User: The target is the Activator of Hsp90 ATPase homologue 1/2-like C-terminal domain-containing protein from Alicyclobacillus hesperidum: MGQFADIQKEVVIDAPIYSVWPFLATSEGLAKWFMPNTFEPVVGHAFVLHAGPYGDSPCKVTAVDPPYRVAFDWDEHWHLELALRPVNDAKTQLTLIHSGWMEEGVSPLGQPYSKVREVMDMGWERKLHESLPVLIREQA

The starting design is an 84-residue minibinder: EAFAKKKKKKMKKFFKEQKKEYKYYKKLYKKYKKKKNKSKKTKKLIKKLYKKVKSTNAIILLALFWILNGDDDFDFDDDIFDDD

This is the structural model for those sequences.
Amino acid sequence: MGQFADIQKEVVIDAPIYSVWPFLATSEGLAKWFMPNTFEPVVGHAFVLHAGPYGDSPCKVTAVDPPYRVAFDWDEHWHLELALRPVNDAKTQLTLIHSGWMEEGVSPLGQPYSKVREVMDMGWERKLHESLPVLIREQA
Amino acid sequence: EAFAKKKKKKMKKFFKEQKKEYKYYKKLYKKYKKKKNKSKKTKKLIKKLYKKVKSTNAIILLALFWILNGDDDFDFDDDIFDDD
């Protein structure tokens, strides 16, 4: 089955890795910039993302390697990976990979995945380059 | 700054295009829905138009939720949520 390319974003955050990690690996941290959720950082943990008008999205944690990596399955086809690498003692690189963009079929609400991908790409860009860095700076 | 401005312009263009499609399909749907003595072909068209209205509306709502939720600073120069 064909897939559109993964969404991949990289951003350098002006904060040490342990200041960034809680924003990726706790329910409260994810809720501040991503979505309200019932996440726990335990491989195999099933949780939900509260996707507003779209209801709850089922998820399952697939990787937790503190403070470097957290990943989960999201709905039927999607996978999200969030990875951190220290650039130095004061700066951290965050890499986000959102995969599973099926070329065929439609989303649960009848939209082509190509259109949903376009929306998600724009939102990821804004969240990672604007929202998240500001939140981390304000709490540091 | 040029980067942030360029991304904001791309977002505005996307919303403008989706609103235009929504309005187009909604107008056609209303037009054909009001017809009397609809043919089988017309009934099929109405179903297709309804799906298009729902789909374009759903994409606009997803974009509002995902891109703009929790941020009051985004400037829309156009009235993209005007109901006809």

Where do they meet?

Expert: The site centers on a target helix running from K115 to K127, alongside strand residues H50, A51, G52 and Y54 and loop residues including M35, P53, L109 and Q111. The binder's second helix presents A58, I59, L62, A63, F65, W66 and I67. Its first helix adds K7, M11 and F14, and a loop adds D71.

Every structure and binding outcome here comes from computation, not experiment. Each mutant is compared with the baseline, the best design so far.

User: If the binder carried F3K, F14H and L68Y, would its predicted binding get stronger?

Expert: No, it is predicted to weaken greatly, and the binder cannot be placed reliably. Binder F14 lies against target E118, V119 and M122, while F3 and L68 only graze the target. The more polar histidine is a plausible culprit, but the three replacements cannot be separated.

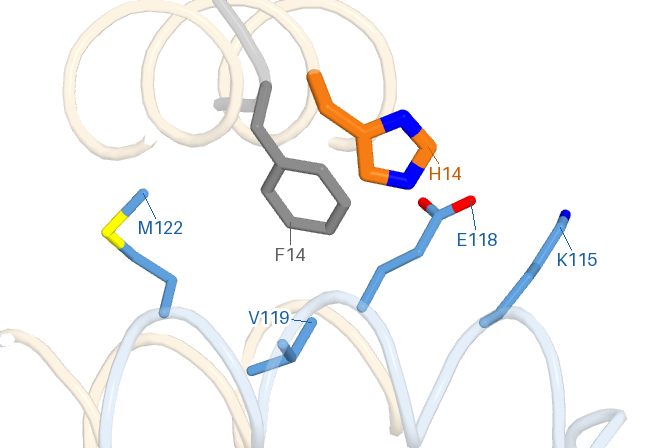
F14H near target K115, E118, V119 and M122, with the old side chain gray, the new one orange and target residues blue. Throughout, dashed lines are the polar contacts of just the one model drawn; the description keeps to bonds found in a majority of the models.

User: With F14L alone, would it lose grip on the target?

Expert: Yes, its predicted grip loosens. Leucine keeps target M122 but gives up E118 and V119. Binder K10 also reaches M122, without making up the difference. The smaller side chain probably covers too little of the helix face.

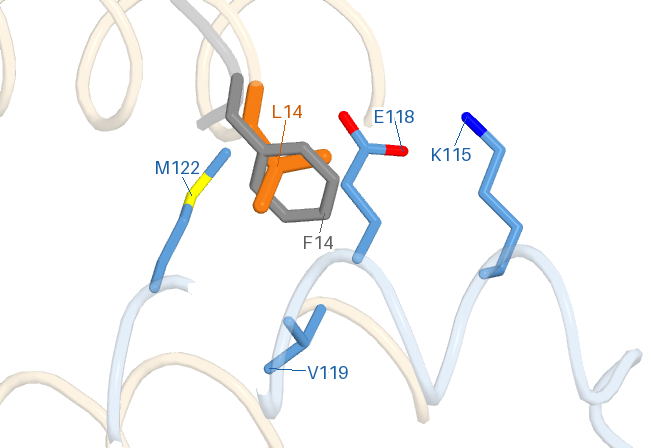
F14L beside target E118, V119 and M122.

User: Any binding penalty from L61V, W66Y and D71G?

Expert: Yes, a large predicted penalty, with no dependable bound arrangement. Binder W66 nestles among target F34, M35, W74, V119, M120, G123, W124 and K127, where tyrosine's hydroxyl might lack a partner. However, the mutant also removes D71's salt bridge to target R126 and shortens L61, near target Y54, so the cause is uncertain.

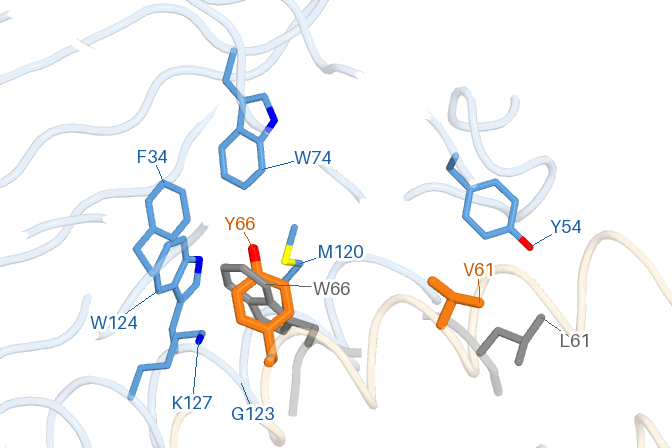
W66Y and L61V with target F34, Y54, M120 and W124.

User: Is the Y24K, A63F, L68V mutant likely to gain or lose affinity?

Expert: Likely neither; predicted affinity holds. Binder position 24 has no lasting contact either way, and 68 still just brushes target R126. At 63, alanine sits against target V119, whereas the bulkier phenylalanine only skims V119 and M122. Binder I59 and L61 pick up target V116 and P53 respectively, while L62 loses its backbone hydrogen bond to target Y54. The baseline stays.

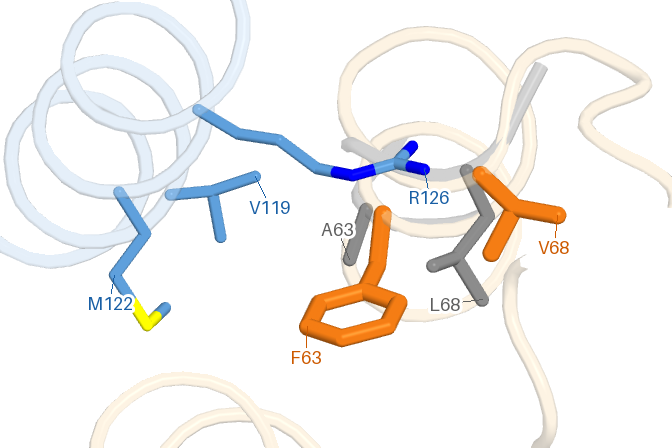
A63F and L68V near target V119, M122 and R126.

User: Is F65Y with W66F and I67V an upgrade?

Expert: No, a large predicted downgrade, leaving the binding mode unresolved. Three neighbors at the heart of the interface change together. Binder F65 meets target M35, A51 and P53, W66 fills the pocket by W124, and I67 covers V119, M122 and G123. No single replacement can be blamed.

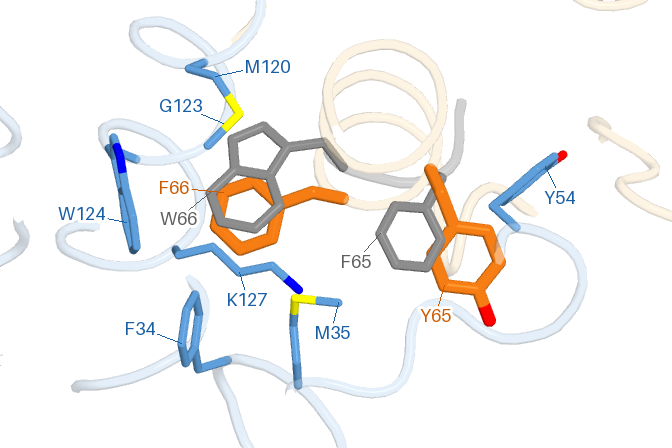
W66F and F65Y with target M35, Y54, M120 and W124.

User: Would F14R strengthen binding?

Expert: No, predicted binding falls sharply, and no trustworthy complex emerges. Arginine might seem a partner for target E118, but the original ring also covers V119 and M122. A flexible, charged side chain probably suits that greasy patch poorly.

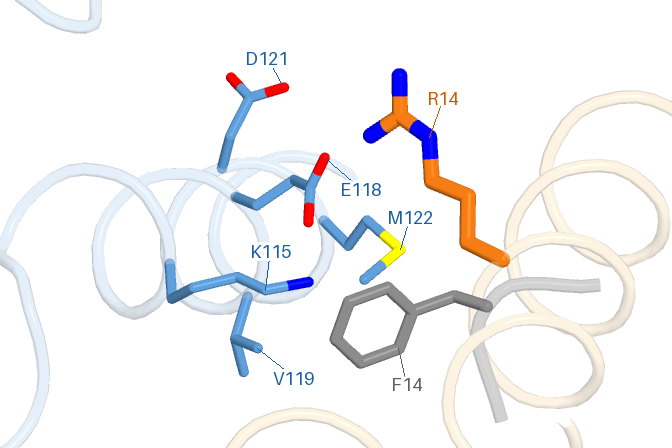
F14R near target E118, V119, D121 and M122.

User: Would F14S, S55L and L62D together loosen the grip?

Expert: Yes, drastically in the prediction, which finds no convincing placement. Serine removes the ring at binder position 14, and aspartate puts a charge where L62 meets target Y54, V116 and V119. Either could be costly. Binder S55 only brushes target Q111 and P112, though its share is also unknown.

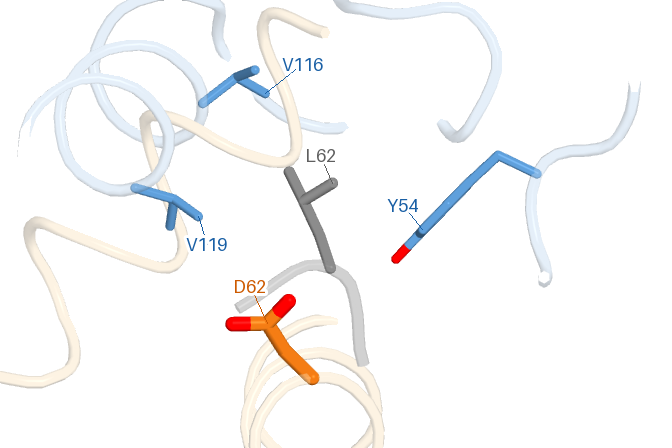
L62D, laid onto the earlier design's pose, near target Y54, V116 and V119.

User: Does I67L carry a penalty?

Expert: Yes, a predicted penalty. Leucine keeps target M122 and the backbone hydrogen bond to R126 but loses V119 and G123, while binder K10 gains M122. The two side chains are isomers, so shape is the likely issue: isoleucine branches closer to the backbone and seems to fit this surface better.

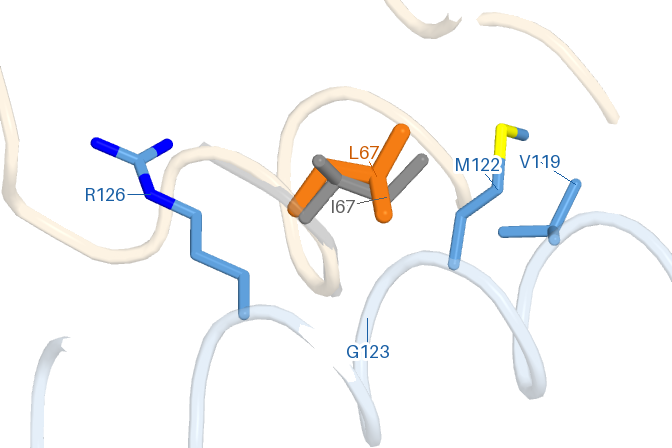
I67L against target V119, M122, G123 and R126.

User: Is I59K likely to gain or lose affinity?

Expert: Likely to lose a great deal, with no reliable fit predicted. Binder I59 rests on target Q111 and K115, close to V116 and V119. Lysine would bring a positive charge near K115 and replace a compact hydrophobic group, and both effects may hurt.

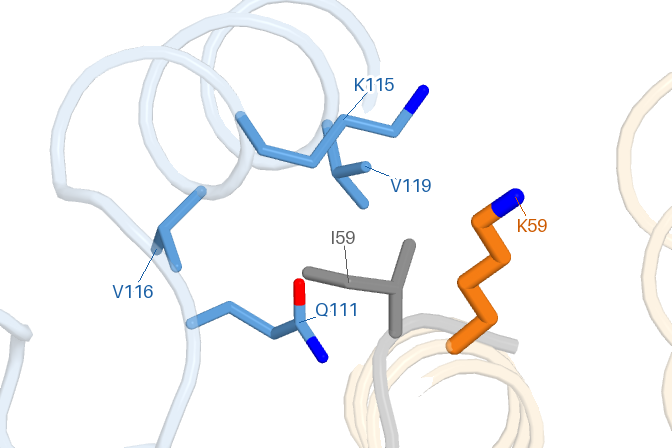
I59K among target Q111, K115, V116 and V119.

User: Is the M11W, I67M, F74E mutant an upgrade?

Expert: No, a predicted downgrade. Tryptophan at binder position 11 adds target M122 to the existing R126 contact. Methionine at 67 keeps the backbone hydrogen bond to R126 but leaves V119, M122 and G123, and glutamate at 74 drops a faint R126 contact. The lost packing at 67 echoes I67L, though it is not isolated here.

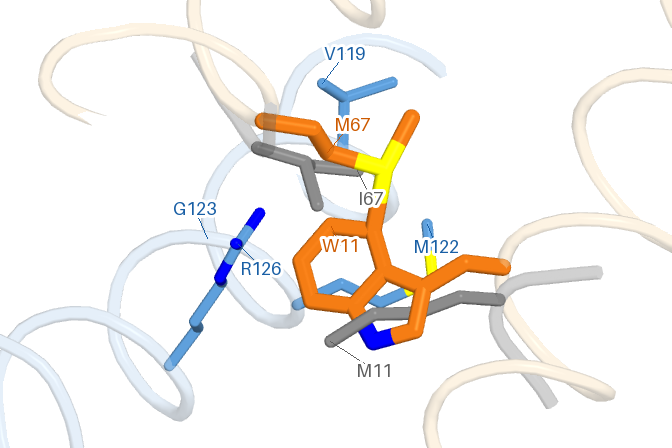
I67M and M11W near target V119, M122, G123 and R126.

User: Would F3L, Q18N and I67T make binding stronger?

Expert: No, it is predicted to weaken. Threonine at binder position 67 retains target M122 and G123 but loses V119 and the hydrogen bond to R126. Position 3 loses its light touch on target E125. Binder N18 gains a hydrogen bond to target K115, and I59 reaches V119, but these gains apparently fall short.

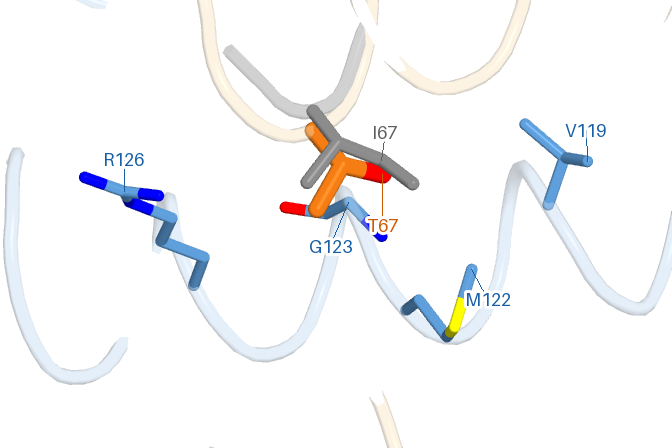
I67T beside target V119, M122, G123 and R126.

User: Would the D71K mutant lose grip?

Expert: No, its predicted grip stays about the same, and the baseline is kept. The salt bridge to target R126 disappears, but so does an unfavorable closeness to target E130, and binder I59 gains V116 and V119. These effects may cancel, or the loop's salt bridge may simply be worth little.

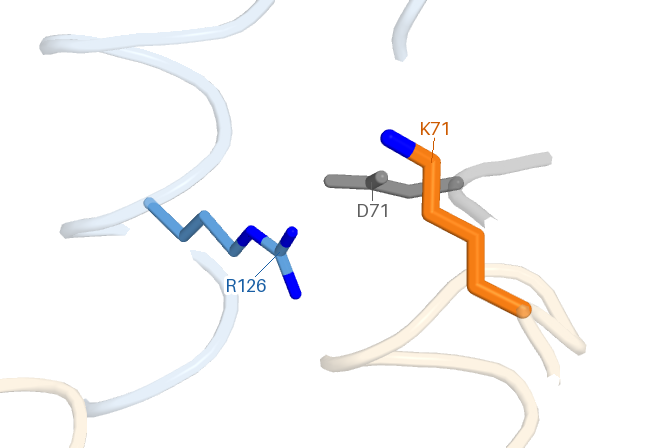
D71K near target R126, with the old binder laid onto the new pose.

User: Any penalty from Q18W?

Expert: Yes, a large predicted one. Tryptophan presses against target K115, which glutamine only grazes. Elsewhere, binder A58 loses target Q111, I59 trades K115 for V116, and L62 loses its hydrogen bond to Y54, although S55 gains one to Q111. The bulky ring may disturb the second helix's seating, but the contacts do not fully explain so large a drop.

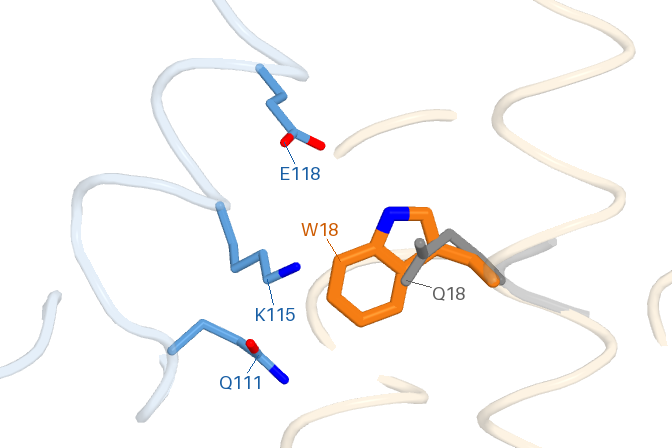
Q18W near target Q111, K115 and E118.

User: Should F14I gain or lose affinity?

Expert: It is expected to lose a lot. Isoleucine keeps target E118 and M122, but both it and binder W66 lose V119. Binder S55 gains a hydrogen bond to target G110 and I59 reaches V116, without rescuing it. As with leucine, hydrophobicity alone seems insufficient; the broad, flat ring probably matters.

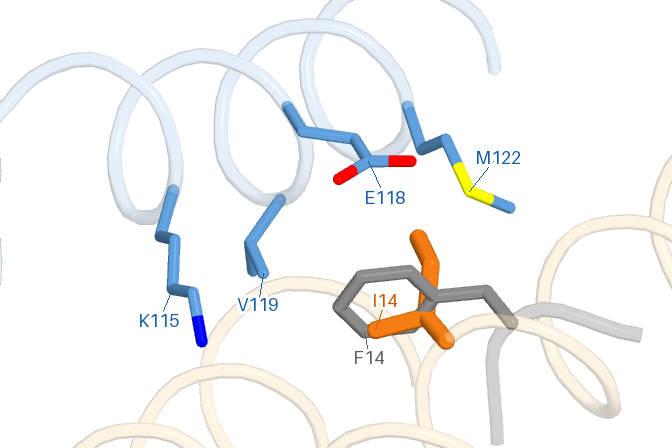
F14I beside target E118, V119 and M122.

User: Is F74N an upgrade?

Expert: No, more of a sidegrade in the prediction, so it is not kept. Binder F74, in a loop, only skims target R126, and asparagine makes no lasting contact. Binder A58, L62 and D71 lose packing against target Q111, Y54 and R126 respectively, at little apparent cost. Position 74 looks peripheral.

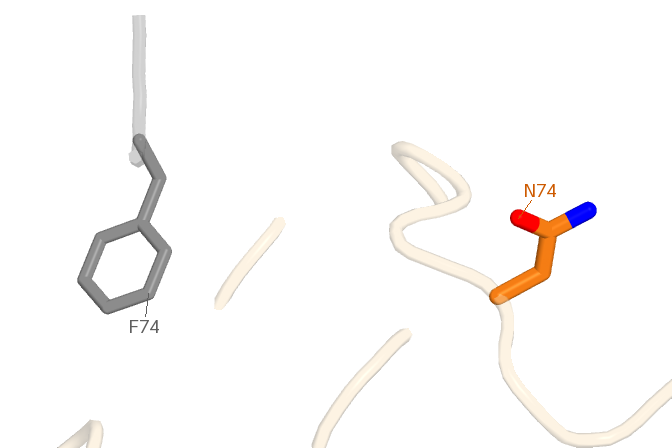
F74N, with the old binder laid onto the new pose and no target residue close enough to draw.

User: If the binder carried W66F alone, would binding get stronger?

Expert: Yes, it is predicted to strengthen, and this becomes the baseline. Phenylalanine keeps target F34, M35, M120, G123, W124 and K127, including the backbone hydrogen bond to K127. It gives up W74, V119 and the hydrogen bond to M120's backbone.

Elsewhere, binder Q18 now lies against target K115 and hydrogen-bonds to it, and S55 meets G110, while A58 loses Q111 and L62 loses V116. The smaller ring may let the binder settle more comfortably. Its earlier poor showing therefore seems to depend on the accompanying F65Y and I67V.

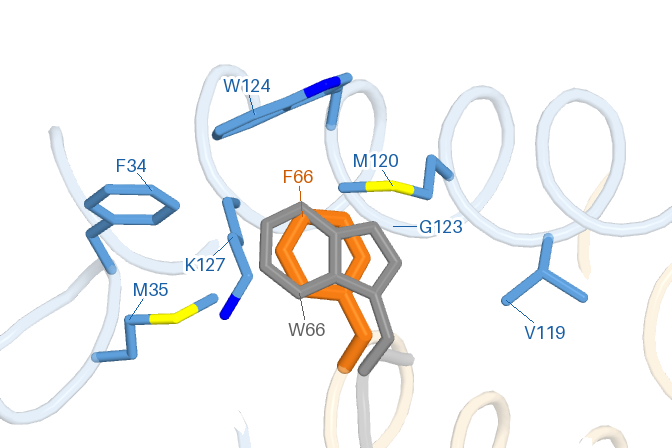
W66F among target F34, M35, M120, G123, W124 and K127.

User: Would adding L61A, L62F and F65W loosen the grip?

Expert: No, the predicted grip tightens, and all three join W66F in the baseline. Binder A61 still touches target P53. F62 keeps leucine's partners, target Y54, L109 and V119, and adds M120. W65 meets the same M35, A51, G52 and P53 as phenylalanine. Binder E21 gains a salt bridge to target K115, while F66 loses F34.

The larger rings may fill the space between the target's helix and strand better, with alanine making room, but no replacement earns the credit alone.

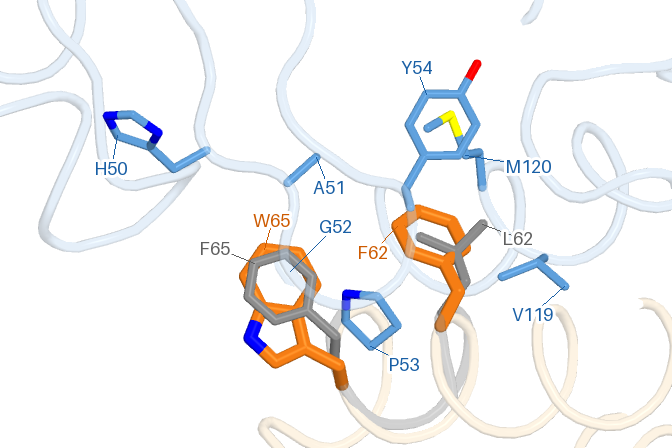
L62F and F65W with target A51, G52, P53, Y54, V119 and M120.

User: Any penalty from E21D, A63T and W65F?

Expert: Yes, a large predicted penalty, and the binder shifts position. The shorter aspartate at 21 loses the salt bridge to target K115 and touches L109 instead. Threonine at 63 only grazes target V119, and phenylalanine at 65 loses G52 and P53. Binder K7's salt bridge to target E125 also breaks. With so much moving, the cause cannot be pinned down.

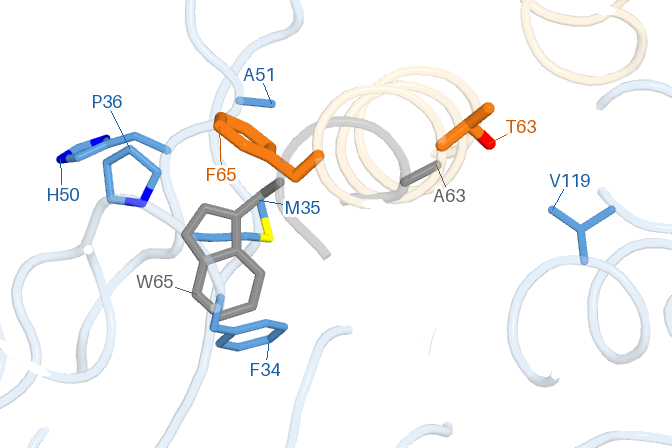
W65F and A63T near target M35, A51 and V119, with the old binder laid onto the new pose.

User: Is the K7Y, T56Q, F66Y mutant likely to gain or lose affinity?

Expert: Likely to lose heavily, with no credible complex predicted. K7Y removes the charge that pairs with target E125, and T56Q alters a marginal contact with Q111. F66Y adds a hydroxyl to the largely nonpolar pocket by target M120 and W124. Both mutants with tyrosine there fare badly, but each carries other replacements.

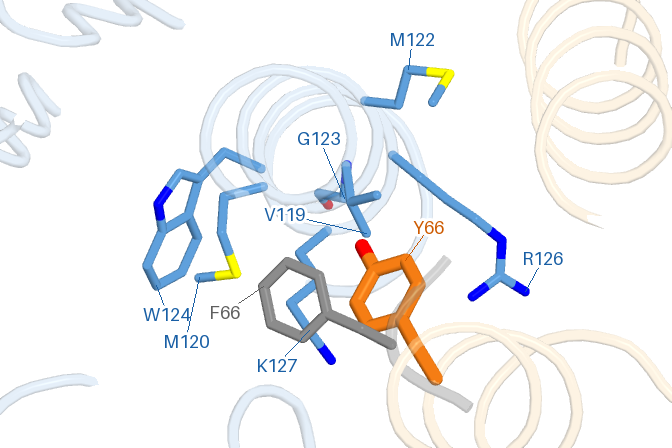
F66Y near target M120, G123, W124 and K127.

User: Which design comes out best overall?

Expert: The one carrying L61A, L62F, F65W and W66F. It has a confidently modelled interface and is predicted to bind far better than the start: EAFAKKKKKKMKKFFKEQKKEYKYYKKLYKKYKKKKNKSKKTKKLIKKLYKKVKSTNAIIAFALWFILNGDDDFDFDDDIFDDD

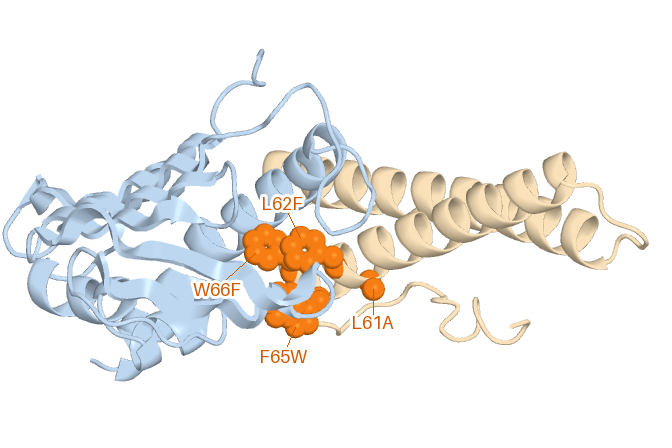
The final complex, with the target pale blue, the binder pale orange and side chains that differ from the start as orange spheres.

User: What does this target want from a binder?

Expert: The predictions favor an aromatic cluster on the second helix. Phenylalanine is preferred to tryptophan at binder position 66, against target M35, M120 and W124. F62, over target Y54, L109, V119 and M120, and W65, over M35 and A51 to P53, are favored as a set with a small A61.

Along the target helix, they favor phenylalanine at binder position 14 and isoleucine at 67, both covering V119 and M122, plus isoleucine at 59. Polar contacts line the edge: binder K7 pairs with target E125, Q18 and E21 with K115, and S55 with Q111. Binder loop positions 71 and 74 appear tolerant.

The predictions argue against arginine or aliphatic substitutes at 14, lysine at 59, leucine at 67 and tryptophan at 18. Tyrosine at 66 and aspartate at 62 are also suspect, though seen only in combinations.